Scientist: The target is the archaeal DNA-binding protein A3K76_04445. Its site is a helical surface with adjoining loops, and the binder is a 74-residue minibinder.

Target: MPDEDELEVLRQRKLQELQLQAQQETVAREQAKQVDAQKQMLMRQLLTPEARERLANLRMTRPDIVESVENQLIMLVQAGRITQQIDDYTLRQILRKVMPQKREIKIERR

Starting binder: SIKELILGTLLSLTVITKEYKRDLQERYRELKAQGPSKDVLKEMKETKKLIKKVADIIAEYQQKAADTIAEMNS

In silico complex, binder last:
Amino acid sequence: MPDEDELEVLRQRKLQELQLQAQQETVAREQAKQVDAQKQMLMRQLLTPEARERLANLRMTRPDIVESVENQLIMLVQAGRITQQIDDYTLRQILRKVMPQKREIKIERR
Amino acid sequence: SIKELILGTLLSLTVITKEYKRDLQERYRELKAQGPSKDVLKEMKETKKLIKKVADIIAEYQQKAADTIAEMNS
């Protein structure tokens, strides 16, 4: 009798723990989706269509660079340090400055 | 300014790449703790080679950041 009550209490605690974990994972997933949607909406305002296409293409191979550029752009716009939309020419100059050289990539593979 | 964007991006990439290097160094230590086997030694060699490549990339990002700072101050 007491062992059955103790087992039920332990079972109820485990169920509550699993339910809390599932709820926390759901909230985290929804927050990530909201942040991504906000970022994409801002990118449509901050970059011309051609510049957005260039980042989309680069994201396939260098998502780390694209993420860093987007986050820094948002920060600077929110701080009022960038006030103009970024066109494709300007983005290409930025990427030239931040991309590793292709020759160094080949050397590192040797 | 655009130079601020370039600098911020390079500094962010440096942080991210250093974190990746740290993860590779942890993997190397884990492999070493498993003891020598043909597969473990091969993976250790490849991991050490990748750590060296990543260190070179970090140095490049840091040099580009220093160059950008110099341009901003001229």

How do they meet?

Colleague: The binder's first helix lays I2, L5, I6, T9, L10 and L13 against a largely nonpolar target surface. Its second helix adds polar contacts through E60, Y61, K64 and E71. All structures and binding changes here are computed, not measured.

Scientist: What does L5→V + K49→N do to the starting binder?

Colleague: The modelled interaction gets much weaker. Binder L5 nestles among target Q72, L73, L76 and I82, while K49 has no lasting partner. Valine may be too short to fill that space, but the mutant cannot be placed reliably, and neither change is tested alone.

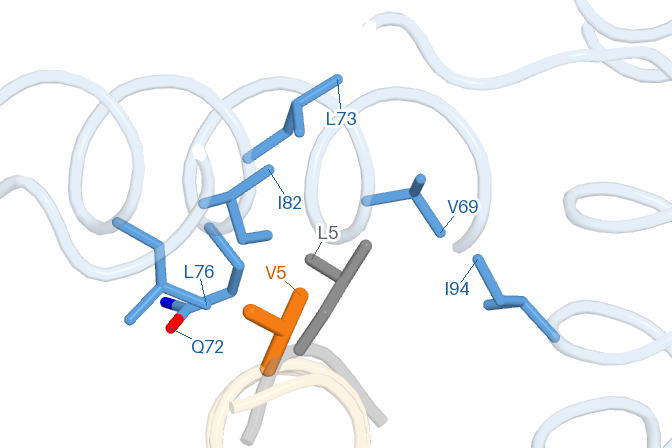
L5→V overlaid on the earlier pose near target Q72, L73, L76 and I82, with the old side chain gray, the new one orange and target residues blue. Only one of the repeated predictions is pictured each time, with dashes for its possible hydrogen bonds; the text counts only contacts that most of the models share.

Scientist: And L50→K?

Colleague: That gives a predicted gain and becomes the working design. L50, on the second helix, has no consistent target contact, whereas lysine rests against target I105, presumably using its hydrocarbon stem. The pose shifts, and binder Y20 also meets I105.

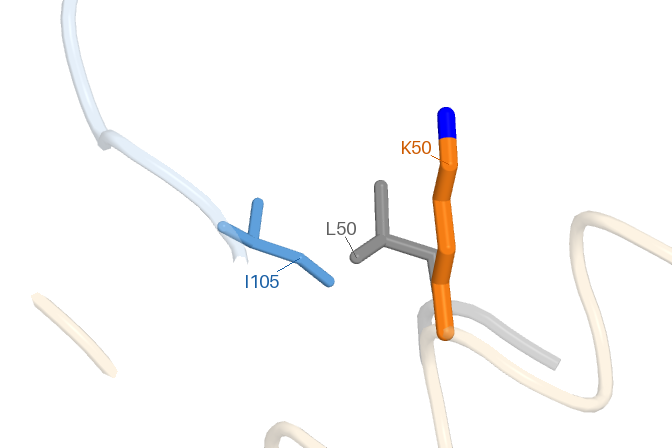
L50→K beside target I105.

Scientist: What about T9→H + Y61→W?

Colleague: Computed binding goes down sharply. Binder T9 fits against target S68, V69 and V98, while Y61 hydrogen-bonds to target R62 and leans on P100. Both replacements are bulkier and could crowd the interface, though there is no dependable mutant structure to show it.

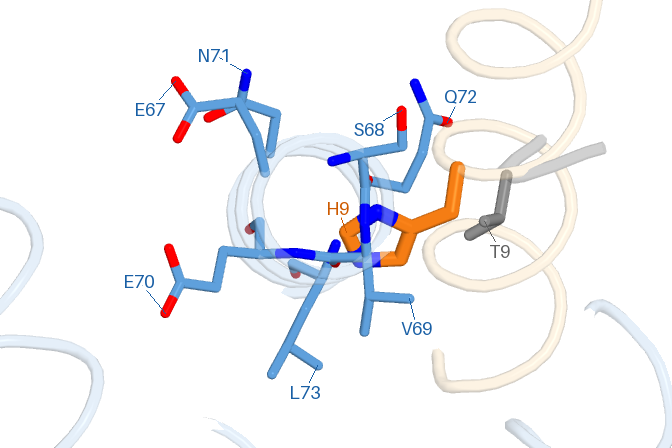
T9→H overlaid on the earlier pose near target S68, V69 and Q72.

Scientist: How does I57→A + E71→N fare?

Colleague: It is predicted to destabilize the complex greatly. Binder I57 contacts target P100, K102 and R103, and E71 forms a salt bridge with target K97. Alanine removes nonpolar bulk and asparagine removes a charge. Either could matter, and the mutant's placement is uncertain.

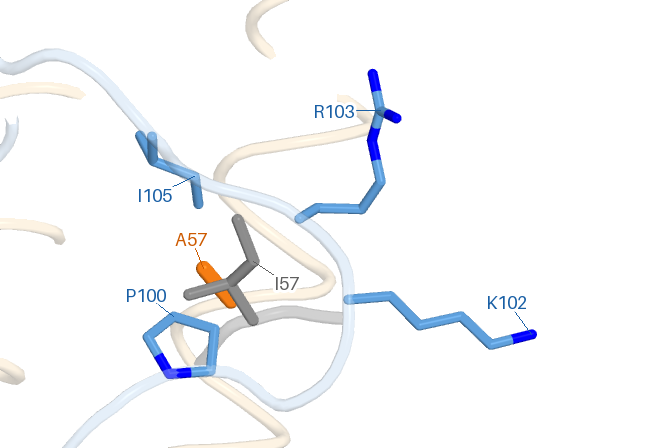
I57→A near target P100, K102, R103 and I105.

Scientist: Suppose the changes are D23→E + I57→V.

Colleague: The modelled interaction gets stronger, and both are kept. Binder E23 preserves aspartate's salt bridge to target R109. V57 stays against target P100 and R103 but trades K102 for I105. Elsewhere, binder K50 and D56 gain salt bridges to target E108 and R103, respectively, while Y20 leaves I105. The target's loop may settle better along the second helix, though this pair cannot tell us which change is responsible.

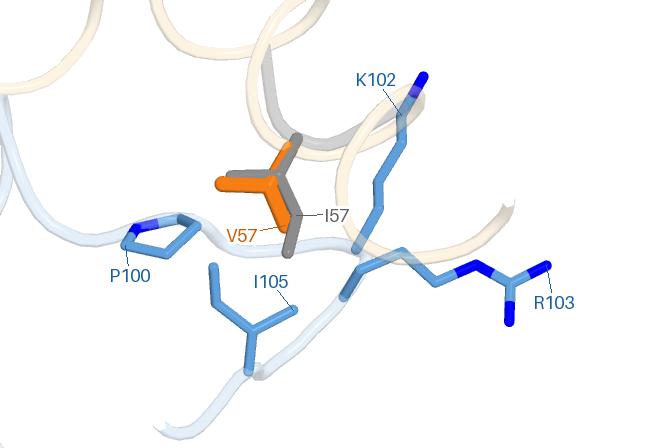
I57→V near target P100, K102, R103 and I105.

Scientist: What happens with V57→D + K64→L?

Colleague: There is a large predicted loss. D57 gives up valine's packing and only grazes target P100. L64 cannot make lysine's hydrogen bond to the target's M99 backbone and merely brushes K97. The binder also loses its salt bridges to target E108 and R109, and V54's contact with I105. A charge in a packing position and a missing hydrogen-bond donor are both plausible causes.

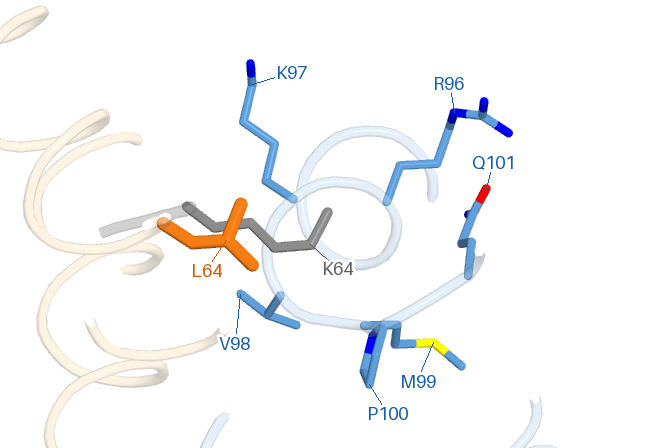
K64→L beside the target stretch from R96 to Q101.

Scientist: And E71→D?

Colleague: Computed binding is about level, so E71 stays. The shorter aspartate loses the salt bridge to target K97, while binder K64 picks up contact with target V98. That bridge may contribute little, or the new contact may compensate.

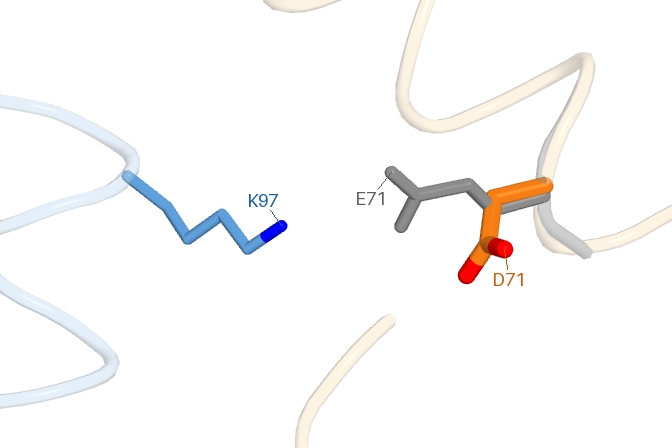
E71→D beside target K97.

Scientist: What does I16→R do?

Colleague: It makes the modelled interaction far weaker. I16, on the first helix, lightly touches target S68, I107 and R109. With arginine the binder takes a different pose, where R16 meets target V35 and pairs with D36 and E67, but lies near the positive K39. New salt bridges apparently do not make up for leaving the earlier arrangement.

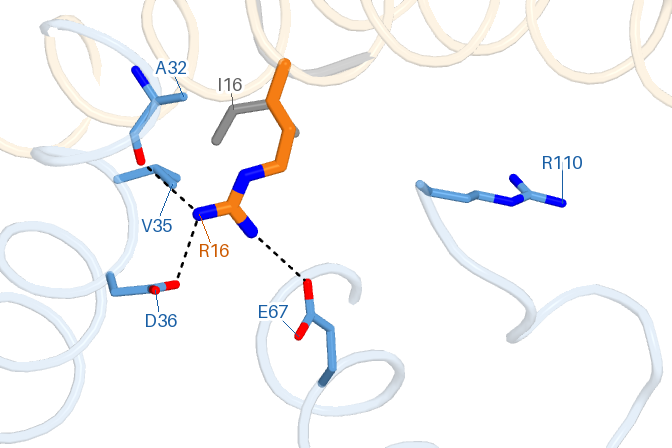
I16→R with the old binder overlaid on the new pose, near target V35, D36 and E67.

Scientist: How about Y61→W by itself?

Colleague: The predicted loss is large. Tyrosine's hydrogen bond to target R62 and packing against P100 give way to no reliable arrangement. Tryptophan is larger and lacks the hydroxyl, so being aromatic seems insufficient here. This change could account for the earlier result with T9→H, leaving histidine's own effect unknown.

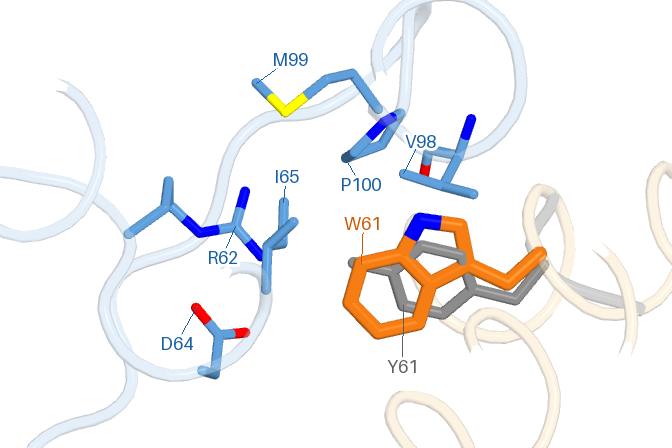
Y61→W overlaid on the earlier pose near target R62, I65 and P100.

Scientist: What comes of S1→F + K64→Y?

Colleague: Computed binding falls steeply. Binder S1 makes a backbone-to-backbone hydrogen bond with target R81, whereas F1 lies against I82 and I86. Y64 bonds to the target backbone at Q101 instead of M99. The first helix also repacks: I2, E4 and L5 lose target T90, L76 and I82, respectively, and L5 gains I94. The damage could arise at either position.

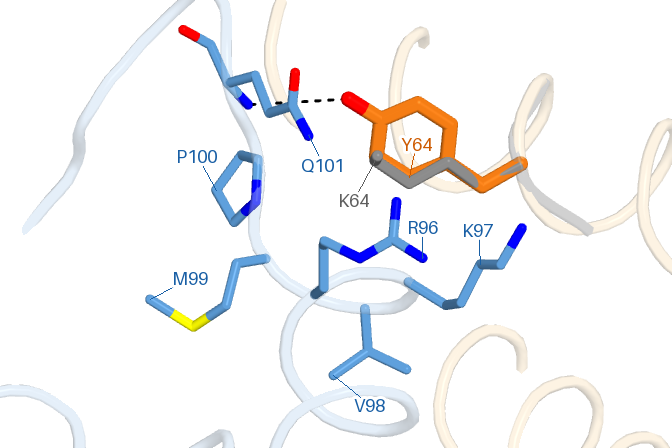
K64→Y near target K97, M99 and Q101.

Scientist: And S1→Q + K64→R?

Colleague: This pair is predicted to destabilize the complex severely. Q1 exchanges the bond to target R81 for contact with I82. R64 keeps the bond to the target's M99 backbone, adds others at R96 and K97, and touches Q101. Meanwhile, binder L5 loses target I82, and K50 loses its bridge to E108. Those losses may outweigh the added hydrogen bonds, but arginine cannot be blamed separately.

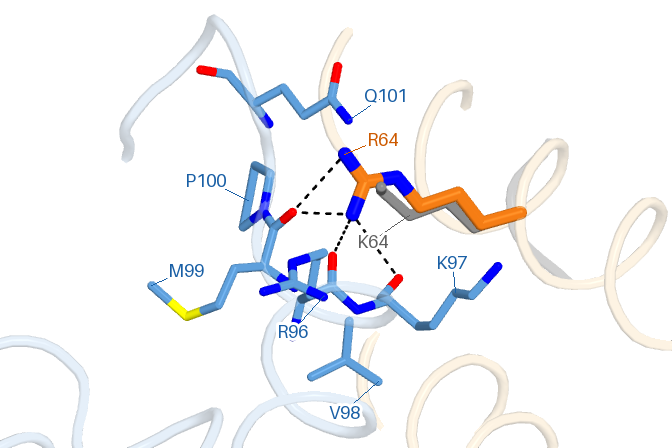
K64→R near target R96, K97, M99 and Q101.

Scientist: What about reversing a charge with K53→E?

Colleague: The modelled interaction is essentially unchanged, and K53 stays. Both side chains only skim target R103 and I105. Glutamate could complement the arginine, but no salt bridge forms.

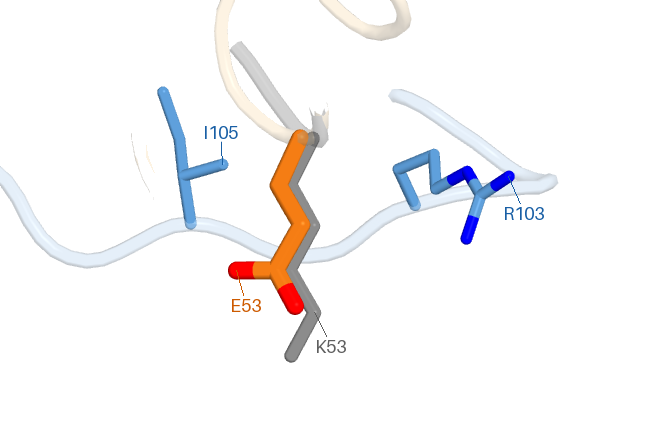
K53→E near target R103 and I105.

Scientist: How does G8→A + K53→D compare?

Colleague: Computed binding goes up, and both changes enter the working design. D53 forms a salt bridge with target R103, perhaps because its shorter side chain positions the charge better than glutamate does. A8 packs against target Q72, which glycine hardly reaches. Binder S12 also gains Q72, while E4 and L13 lose contact with target L76 and D64, respectively. Either change could contribute.

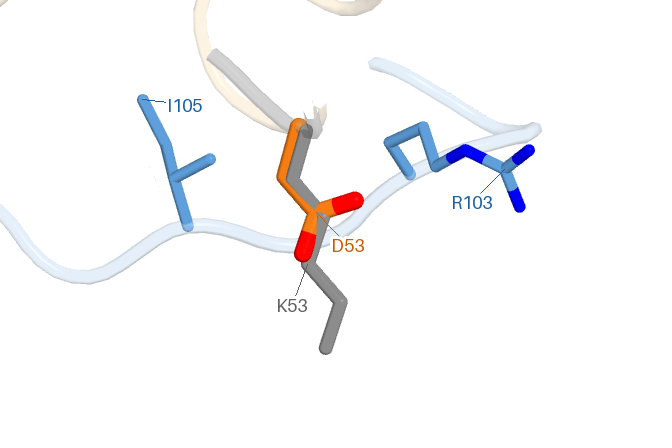
K53→D near target R103 and I105.

Scientist: What is the effect of Y20→W?

Colleague: It brings a predicted loss. In the working design, Y20 lies against target I107 and E108. Tryptophan retains only I107, and binder K50 loses its salt bridge to E108. The larger ring may disturb how this end of the target sits.

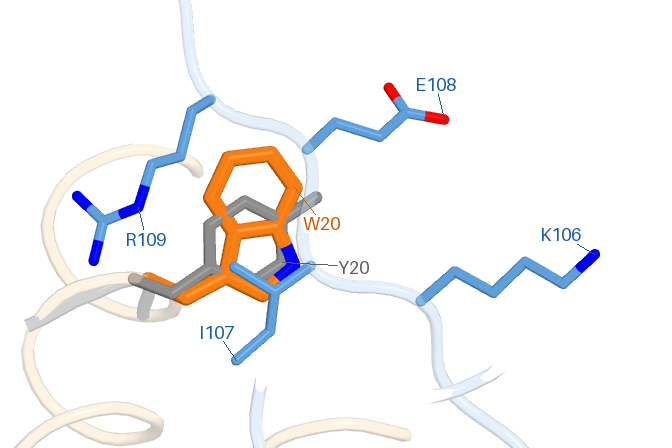
Y20→W beside target K106, I107, E108 and R109.

Scientist: And A8→G + D56→E?

Colleague: Predicted binding holds about steady, so neither is adopted. E56 keeps aspartate's packing and salt bridge with target R103. Binder positions 8 and 12 lose their packing on target Q72, while E4 and L13 regain L76 and D64. This suggests alanine is dispensable, unless the change at 56 masks its loss.

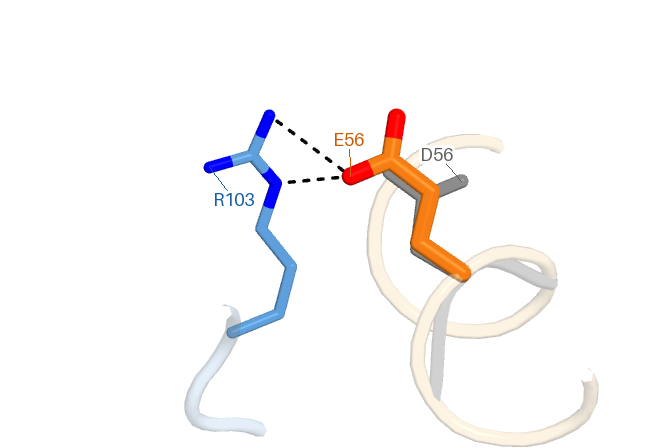
D56→E beside target R103.

Scientist: How does E60→W + Y61→L turn out?

Colleague: Computed binding goes down a long way. Binder E60 rests against target P100 and K102 and hydrogen-bonds to the backbone of Q101 and K102, while Y61 engages target R62 and P100. The changes remove the carboxylate and hydroxyl, probably breaking those hydrogen bonds. The mutant's pose is too uncertain to confirm that, and the two effects cannot be separated.

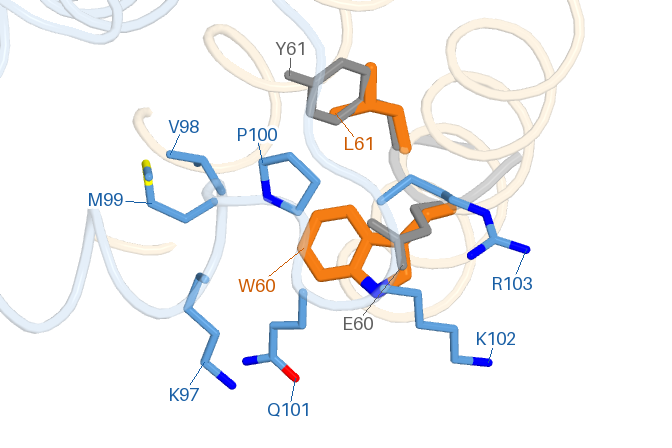
E60→W + Y61→L overlaid on the earlier pose near target P100, Q101 and K102.

Scientist: What does A8→S give?

Colleague: There is no appreciable shift in computed binding, and A8 remains. Serine rests against target Q72 as alanine does, consistent with this position accepting several small side chains.

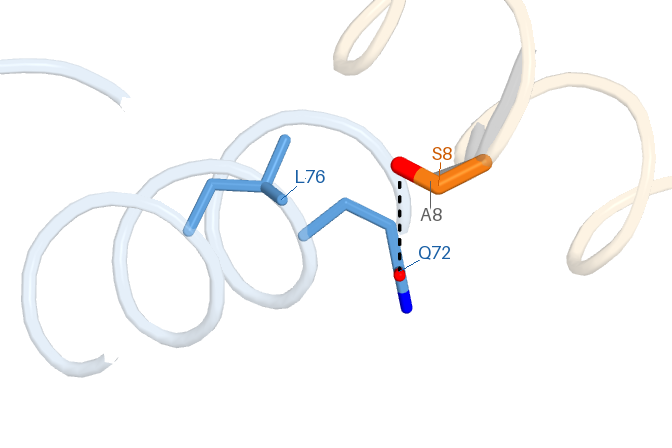
A8→S near target Q72 and L76.

Scientist: How about V57→I?

Colleague: The modelled interaction gets weaker, so V57 stays. Both residues contact target P100, R103 and I105, while packing against R103 passes from binder D56 to D53. The contacts do not clearly explain the loss, though the extra carbon may nudge the target's loop. This single change does show a preference for valine in the working design.

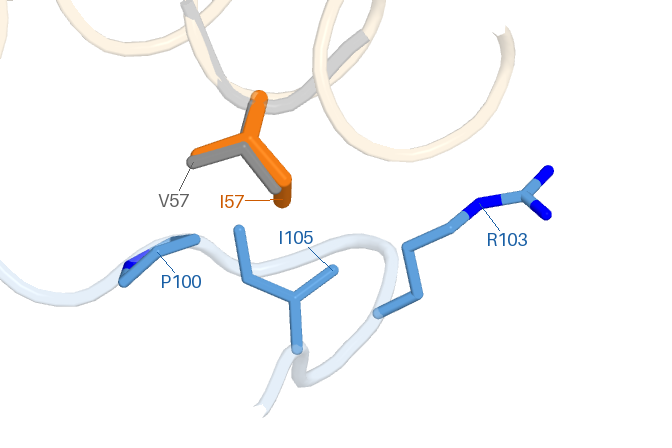
V57→I near target P100, R103 and I105.

Scientist: Which design comes out best overall?

Colleague: The one carrying G8→A + D23→E + L50→K + K53→D + I57→V, with a large predicted gain over the start and a confidently modelled interface.

Its sequence is: SIKELILATLLSLTVITKEYKRELQERYRELKAQGPSKDVLKEMKETKKKIKDVADVIAEYQQKAADTIAEMNS

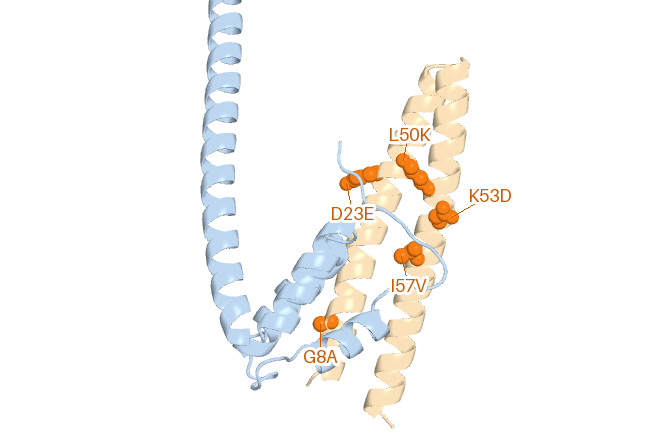
The whole final complex, with the target pale blue, the binder pale orange and side chains that differ from the start as orange spheres.

Scientist: So what does this target want from a binder?

Colleague: The predictions favor a mostly nonpolar first-helix face, with I2, L5, I6, T9, L10 and L13 against the target's helices and a small residue at 8. Along the target's terminal loop, they favor valine over isoleucine at binder position 57, and tyrosine over tryptophan at 20 and especially 61. Binder E60 and K64 hydrogen-bond to that loop's backbone.

They also favor well-placed complementary charges: binder K50 opposite target E108, E23 opposite R109, and D53 plus either acid at 56 opposite R103. The salt bridge from binder E71 appears less important.

They argue against arginine at binder position 16. With less certainty, because those changes come in pairs, they also discourage shortening L5, putting alanine or aspartate at 57, enlarging S1 and replacing E60 or K64.